Client: How does a small protein grip a surface of exposed strands and loops, where aromatic rings lie among polar groups? My target is Shufflon protein B from Salmonella enterica.

Target: MCQSGIWQNVGAGNIQVVSVTAEAWRFPSTTAWCPAGKKVTGGGANCFTPGGSIWLVHSTPAGDNGWVATCDTTQNQYATIIVHALCL

Starting minibinder: SPVEMREIEIAGRPRWQLQILLSNGRQYVGIFASKRKAERMARLVEALPAEERTIETMQRLYEEVEAQ

Structure prediction before any mutation:
Amino acid sequence: MCQSGIWQNVGAGNIQVVSVTAEAWRFPSTTAWCPAGKKVTGGGANCFTPGGSIWLVHSTPAGDNGWVATCDTTQNQYATIIVHALCL
Amino acid sequence: SPVEMREIEIAGRPRWQLQILLSNGRQYVGIFASKRKAERMARLVEALPAEERTIETMQRLYEEVEAQ
Repeated sequence: MCQSGIWQNVGAGNIQVVSVTAEAWRFPSTTAWCPAGKKVTGGGANCFTPGGSIWLVHSTPAGDNGWVATCDTTQNQYATIIVHALCL
Repeated sequence: SPVEMREIEIAGRPRWQLQILLSNGRQYVGIFASKRKAERMARLVEALPAEERTIETMQRLYEEVEAQ
């Protein structure tokens, strides 16, 4: 935020990371939601598979206050995702 | 409801994702290129007895719906 020609730091030191883990058959997916009053400023996900390859196929803001992602383990098995929302 | 549907984007294309709570408390997720097919699978799953919401049943229903 800039005010009266002075550059001000607008809350960079207050970023809260929310992390959510979910398991599902073939396409693990979940949303990490920011706490009330905070907005999502970034996010990411990590995919884990018990065997073979796994791909992050979808990762995007969920509205203005969350991060949603999906992995594809490409075979018939359970796999896990961890989604991270950076909230400010 | 044991079934939730979300529109998502994969490689620039709309997809319809179903997230289904199974009888054992674990989840199945299916992804369709057709909203109509996703809606049909959702209705089939919602009509099942809770004890029949299993991986085996989900895989069979997914294949049947996709073959239409």

Consultant: It has to cover the rings while leaving the polar groups with partners. Here the binder's third strand pairs with the target's backbone at W25, and its other strands and second helix add side-chain contacts. All the structures are computed, and the binding verdicts come from those models, not from measurements. We compare each mutant with the parent, the best design so far.

Client: Take E9R+Y28F. Binder E9, on the first strand, only grazes target V57 and H58, while Y28, on the third, rests on target W25. Does the binder become less sticky?

Consultant: No, it is predicted to be stickier, and this becomes the parent. R9 stays peripheral, F28 still lies on W25, and binder Q59 switches from packing on W25 to hydrogen bonding with it. Either the charge reversal or the lost hydroxyl could be responsible.

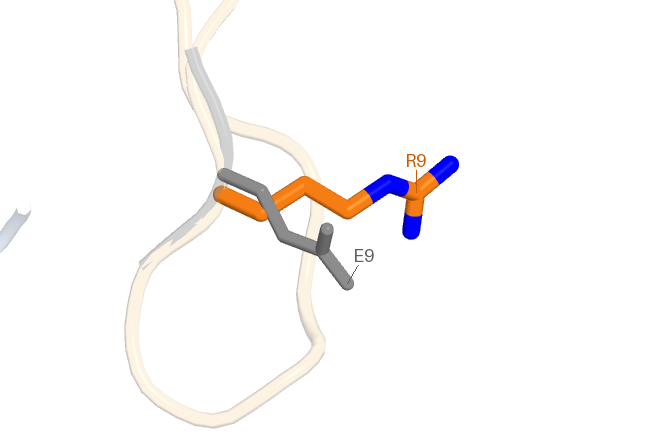
E9R, with no target residue near enough to draw; close-ups show old side chains in gray, new ones in orange and target residues in blue. Dashes in these pictures mark polar contacts in a single prediction; the text follows the consensus of the predictions, so the two can differ.

Client: Binder I10 touches target V57, and Q19, on the second strand, hydrogen bonds to target S29's backbone. What is expected of I10W+Q19T?

Consultant: Binding is likely much impaired. W10 reaches target F27 as well as V57, and binder R6 and V29 gain contacts with target T31 and A24, respectively. But T19 has no steady partner, perhaps being too short, and the tryptophan's bulk may also cost something.

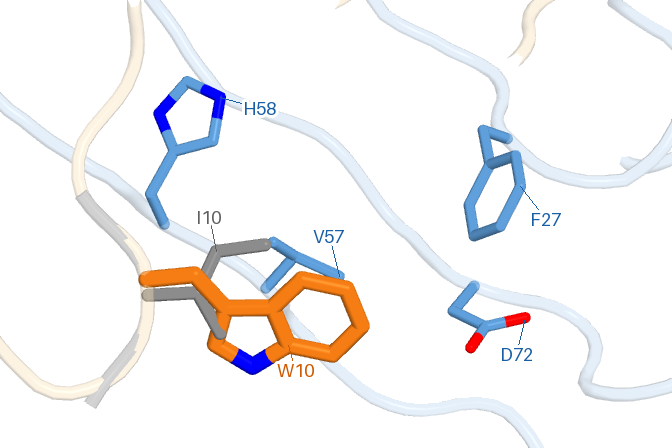
I10W beside target F27, V57, H58 and D72.

Client: Binder I8 sits against target H58, and F28 against target W25. Is I8L+F28V predicted to bind more strongly?

Consultant: No, it appears far weaker, with no reliable placement on the target. Valine probably covers the tryptophan poorly, though the leucine may share the blame.

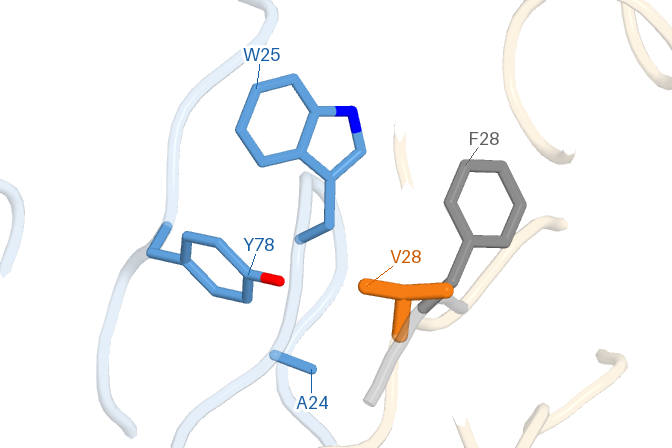
F28V, overlaid on the parent's pose, with target A24, W25 and Y78.

Client: What does I10L alone do to complex formation, given that isoleucine's contact with target V57?

Consultant: It is predicted to be strongly disfavoured. L10 still touches V57, so the contacts don't explain it. Isoleucine branches next to the backbone, which generally suits strands, and that shape may matter here.

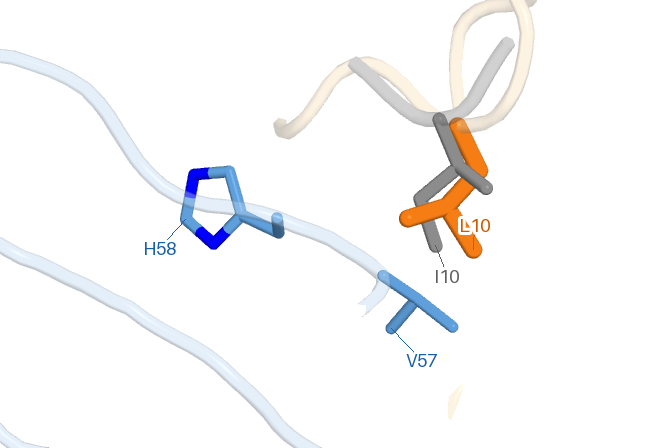
I10L beside target V57 and H58.

Client: Binder V29, on the third strand, lies against target F27 and forms a backbone hydrogen bond with target W25. Is V29F less sticky?

Consultant: Yes, far less in the prediction, and no dependable pose emerges. A large ring probably cannot fit where the backbones come so close.

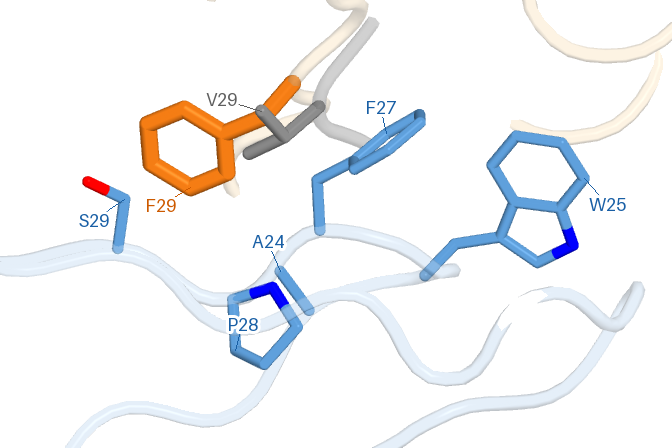
V29F among target A24, W25, F27, P28 and S29.

Client: On the same strand, binder R26 forms a salt bridge with target E23 and leans on target Y78. How should R26M compare?

Consultant: Likely much worse, with the binding pose uncertain. Methionine keeps a long, flexible chain but has no charge, suggesting that the pairing with E23 matters.

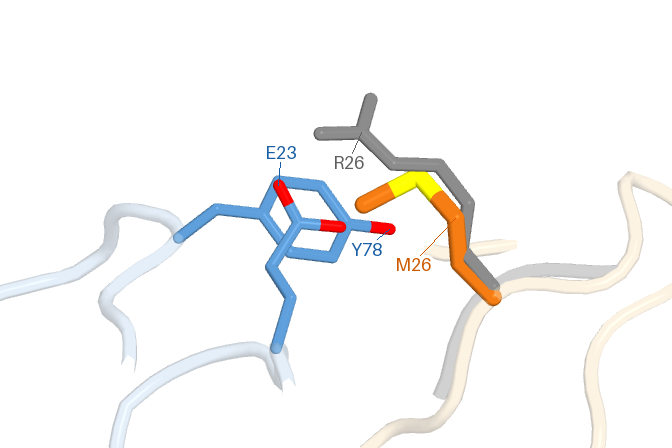
R26M, overlaid on the parent's pose, with target E23 and Y78.

Client: Binder R6, on the first strand, just brushes target S29, T31 and V68. Is R6F predicted to bind more strongly?

Consultant: No, it appears weaker. F6 finds no lasting contact. Binder V29 gains packing on target A24, but it and binder Q19 lose their hydrogen bonds to the target's backbone. Even a marginal residue may influence how the strands settle.

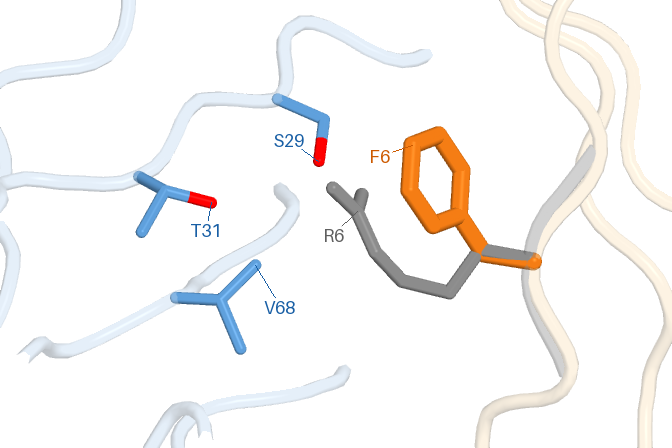
R6F near target S29, T31 and V68.

Client: Binder I31, on the third strand, meets target F27, and I55, on the second helix, meets target W25 and Y78. How does I31M+I55Q affect complex formation?

Consultant: It is predicted to be heavily disfavoured, although both replacements keep those contacts. A polar amide may suit the aromatic patch poorly, or methionine may be too floppy; this mutant cannot separate the two.

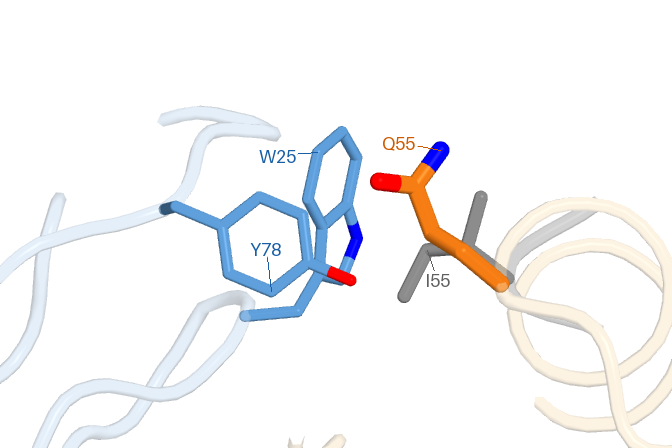
I55Q beside target W25 and Y78.

Client: Does I10L+I31V, changing the binder isoleucines against target V57 and F27, reduce stickiness?

Consultant: Yes, greatly, by prediction, and the model cannot place the binder with confidence. I10L is already damaging alone, so this says little about valine at 31.

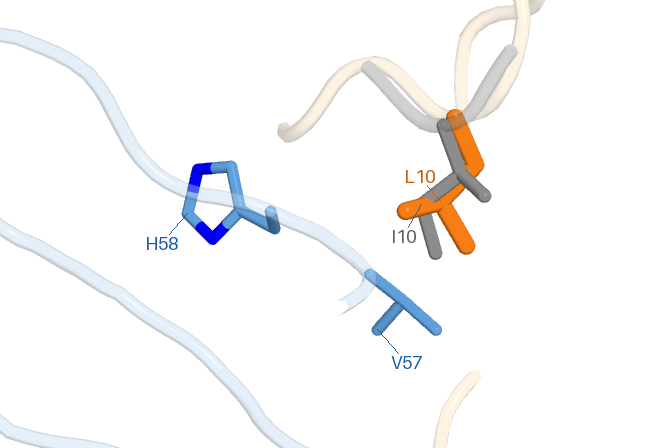
I10L with target V57 and H58.

Client: What is the expected result of I8A, trimming the binder side chain against target H58?

Consultant: Binding is likely impaired. A8 still touches H58, binder I10 joins it there, and binder R6 packs on target V68. However, binder V29 loses its backbone bond to target W25. The smaller side chain may let the sheet shift.

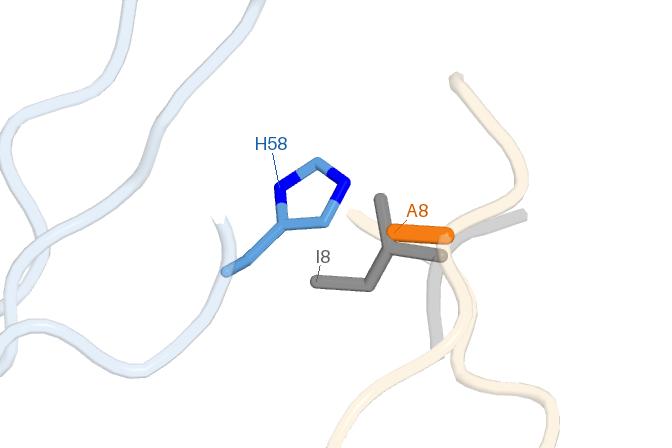
I8A beside target H58.

Client: Is R26H, replacing the binder's partner for target E23 and Y78, predicted to bind more strongly?

Consultant: No, it appears much weaker and has no trustworthy pose. Histidine is shorter and mostly neutral, so, like methionine, it probably cannot sustain the salt bridge.

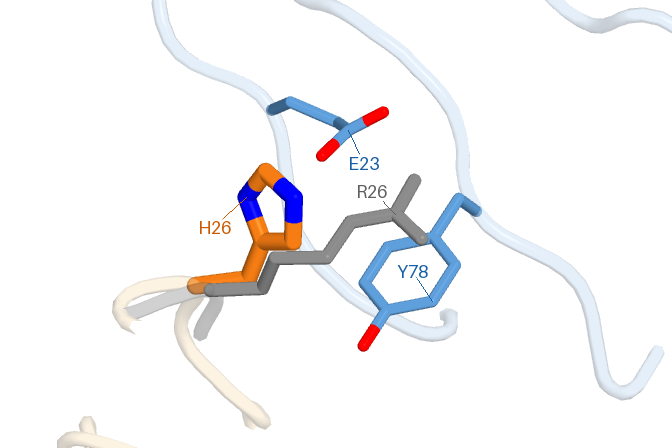
R26H, overlaid on the parent's pose, with target E23 and Y78.

Client: Binder I31 contacts target F27, while E63, on the second helix, skims target N76. What would I31Y+E63Y do to the complex?

Consultant: Its formation is predicted to be sharply disfavoured, with no clear docking position. Crowding at 31 is plausible, since that residue is closer to the target, but neither tyrosine is isolated.

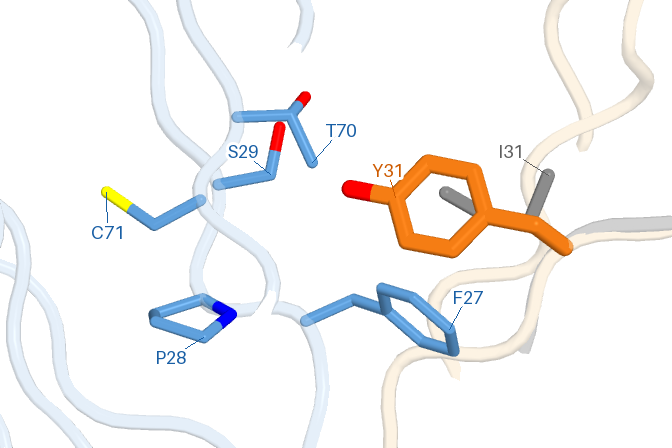
I31Y, overlaid on the parent's pose, with target F27, P28, S29, T70 and C71.

Client: Does I55L, at the helix position against target W25 and Y78, make the binder less sticky?

Consultant: No, it is predicted to be stickier, and becomes the parent, carrying E9R+Y28F along. L55 touches the same rings, and binder Q59 returns from hydrogen bonding to packing on W25. Leucine generally suits helices better than isoleucine does, and may fit these rings more comfortably.

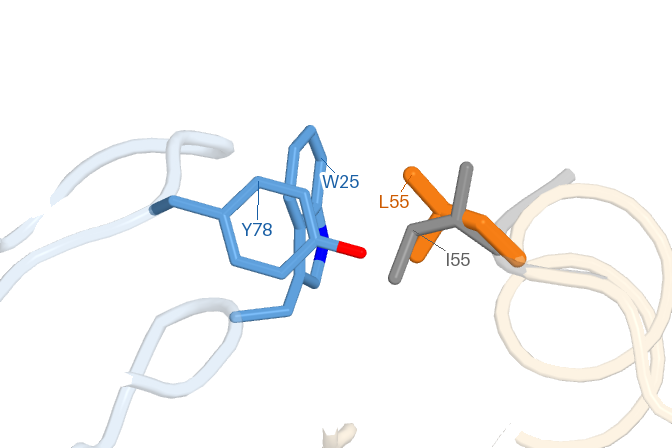
I55L beside target W25 and Y78.

Client: In this parent, binder R6 rests on target V68, and Y62, on the second helix, is just within reach of target F27. How should R6A+Y62M fare?

Consultant: Likely worse. Neither new residue holds a contact, and binder L55 loses target Y78. These outlying side chains may help seat the binder, though their separate shares are unknown.

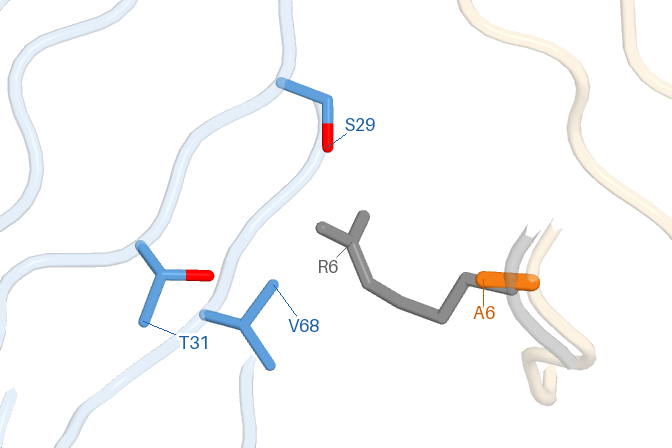
R6A near target S29, T31 and V68.

Client: Is Q19F, replacing the binder amide that bonds to target S29's backbone, predicted to bind more strongly?

Consultant: No, it appears far weaker, and its pose is unresolved. Phenylalanine cannot supply that hydrogen bond. Together with the T19 mutant, this suggests a need for both polarity and reach.

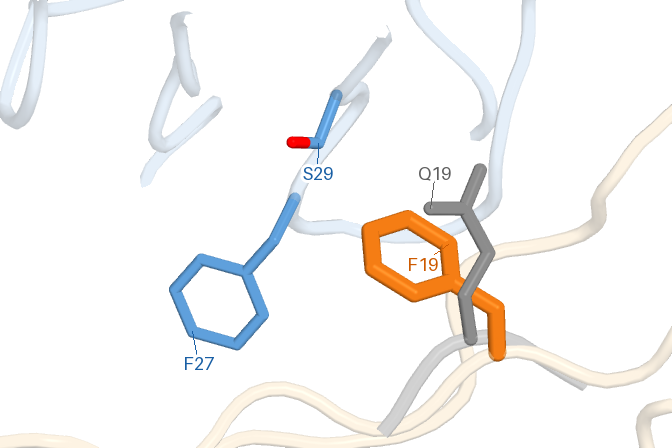
Q19F, overlaid on the parent's pose, with target F27 and S29.

Client: What does I31K, at the binder position against target F27, mean for complex formation?

Consultant: It is predicted to be strongly disfavoured. K31 keeps the F27 contact and gains a salt bridge to target D72, but binder V29 loses its backbone bond to target W25. The new ion pair may not repay the cost of partly burying a charge and disturbing the strand.

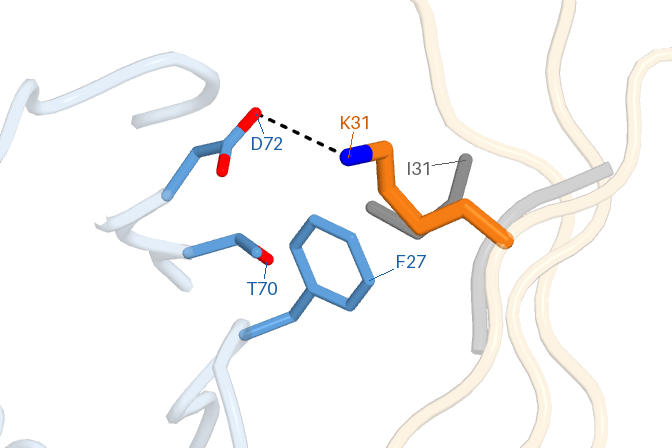
I31K among target F27, T70 and D72.

Client: Binder R26 engages target E23 and Y78, and L55 covers target W25 and Y78. Is R26I+L55F less sticky?

Consultant: Yes, it is predicted to be far less so, with no convincing pose. Losing the arginine could suffice, as in the other mutants at 26, so F55 cannot be judged separately.

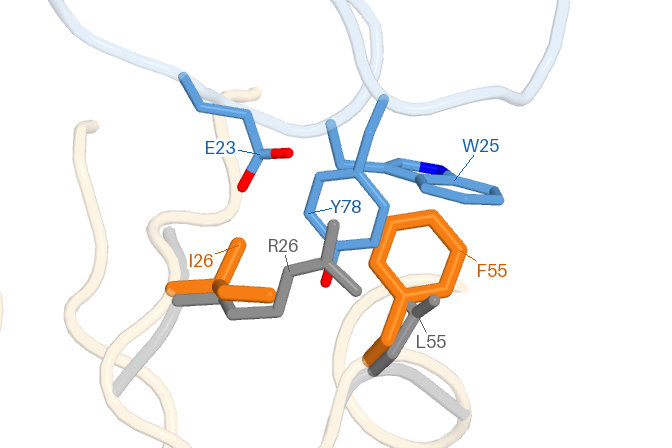
R26I+L55F, overlaid on the parent's pose, with target E23, W25 and Y78.

Client: Which design comes out best overall?

Consultant: The one carrying E9R+Y28F+I55L. It is predicted to bind far better than the starting design, with a confidently modelled interface.

Final sequence: SPVEMREIRIAGRPRWQLQILLSNGRQFVGIFASKRKAERMARLVEALPAEERTLETMQRLYEEVEAQ

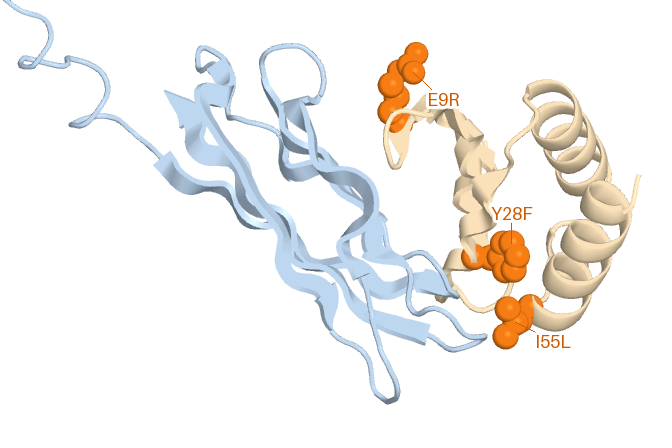
The final complex, with the target pale blue, the binder pale orange and the side chains that differ from the start as orange spheres.

Client: So what does this target want from a binder?

Consultant: The predictions favor backbone pairing between binder Q27 and V29 and target W25, surrounded by closely fitted nonpolar side chains. On the binder, that means phenylalanine at 28 and leucine at 55 against target W25, with the leucine also reaching target Y78. It also means compact valine at 29 and isoleucine at 31 against target F27, and isoleucines at 8 and 10 against target H58 and V57.

They also favor specific polar partners: binder R26 for target E23, and binder Q19 for target S29's backbone. Binder Q17 bonds to target S29 and T70, though no mutant tests it, and binder R6 seems worth keeping at the edge.

Avoid removing the charge at binder position 26, putting rings at 19 or 29, shrinking 8, or placing lysine at 31. Judge even conservative swaps by their setting: isoleucine to leucine is predicted to help at helix position 55 and to do great harm at strand position 10.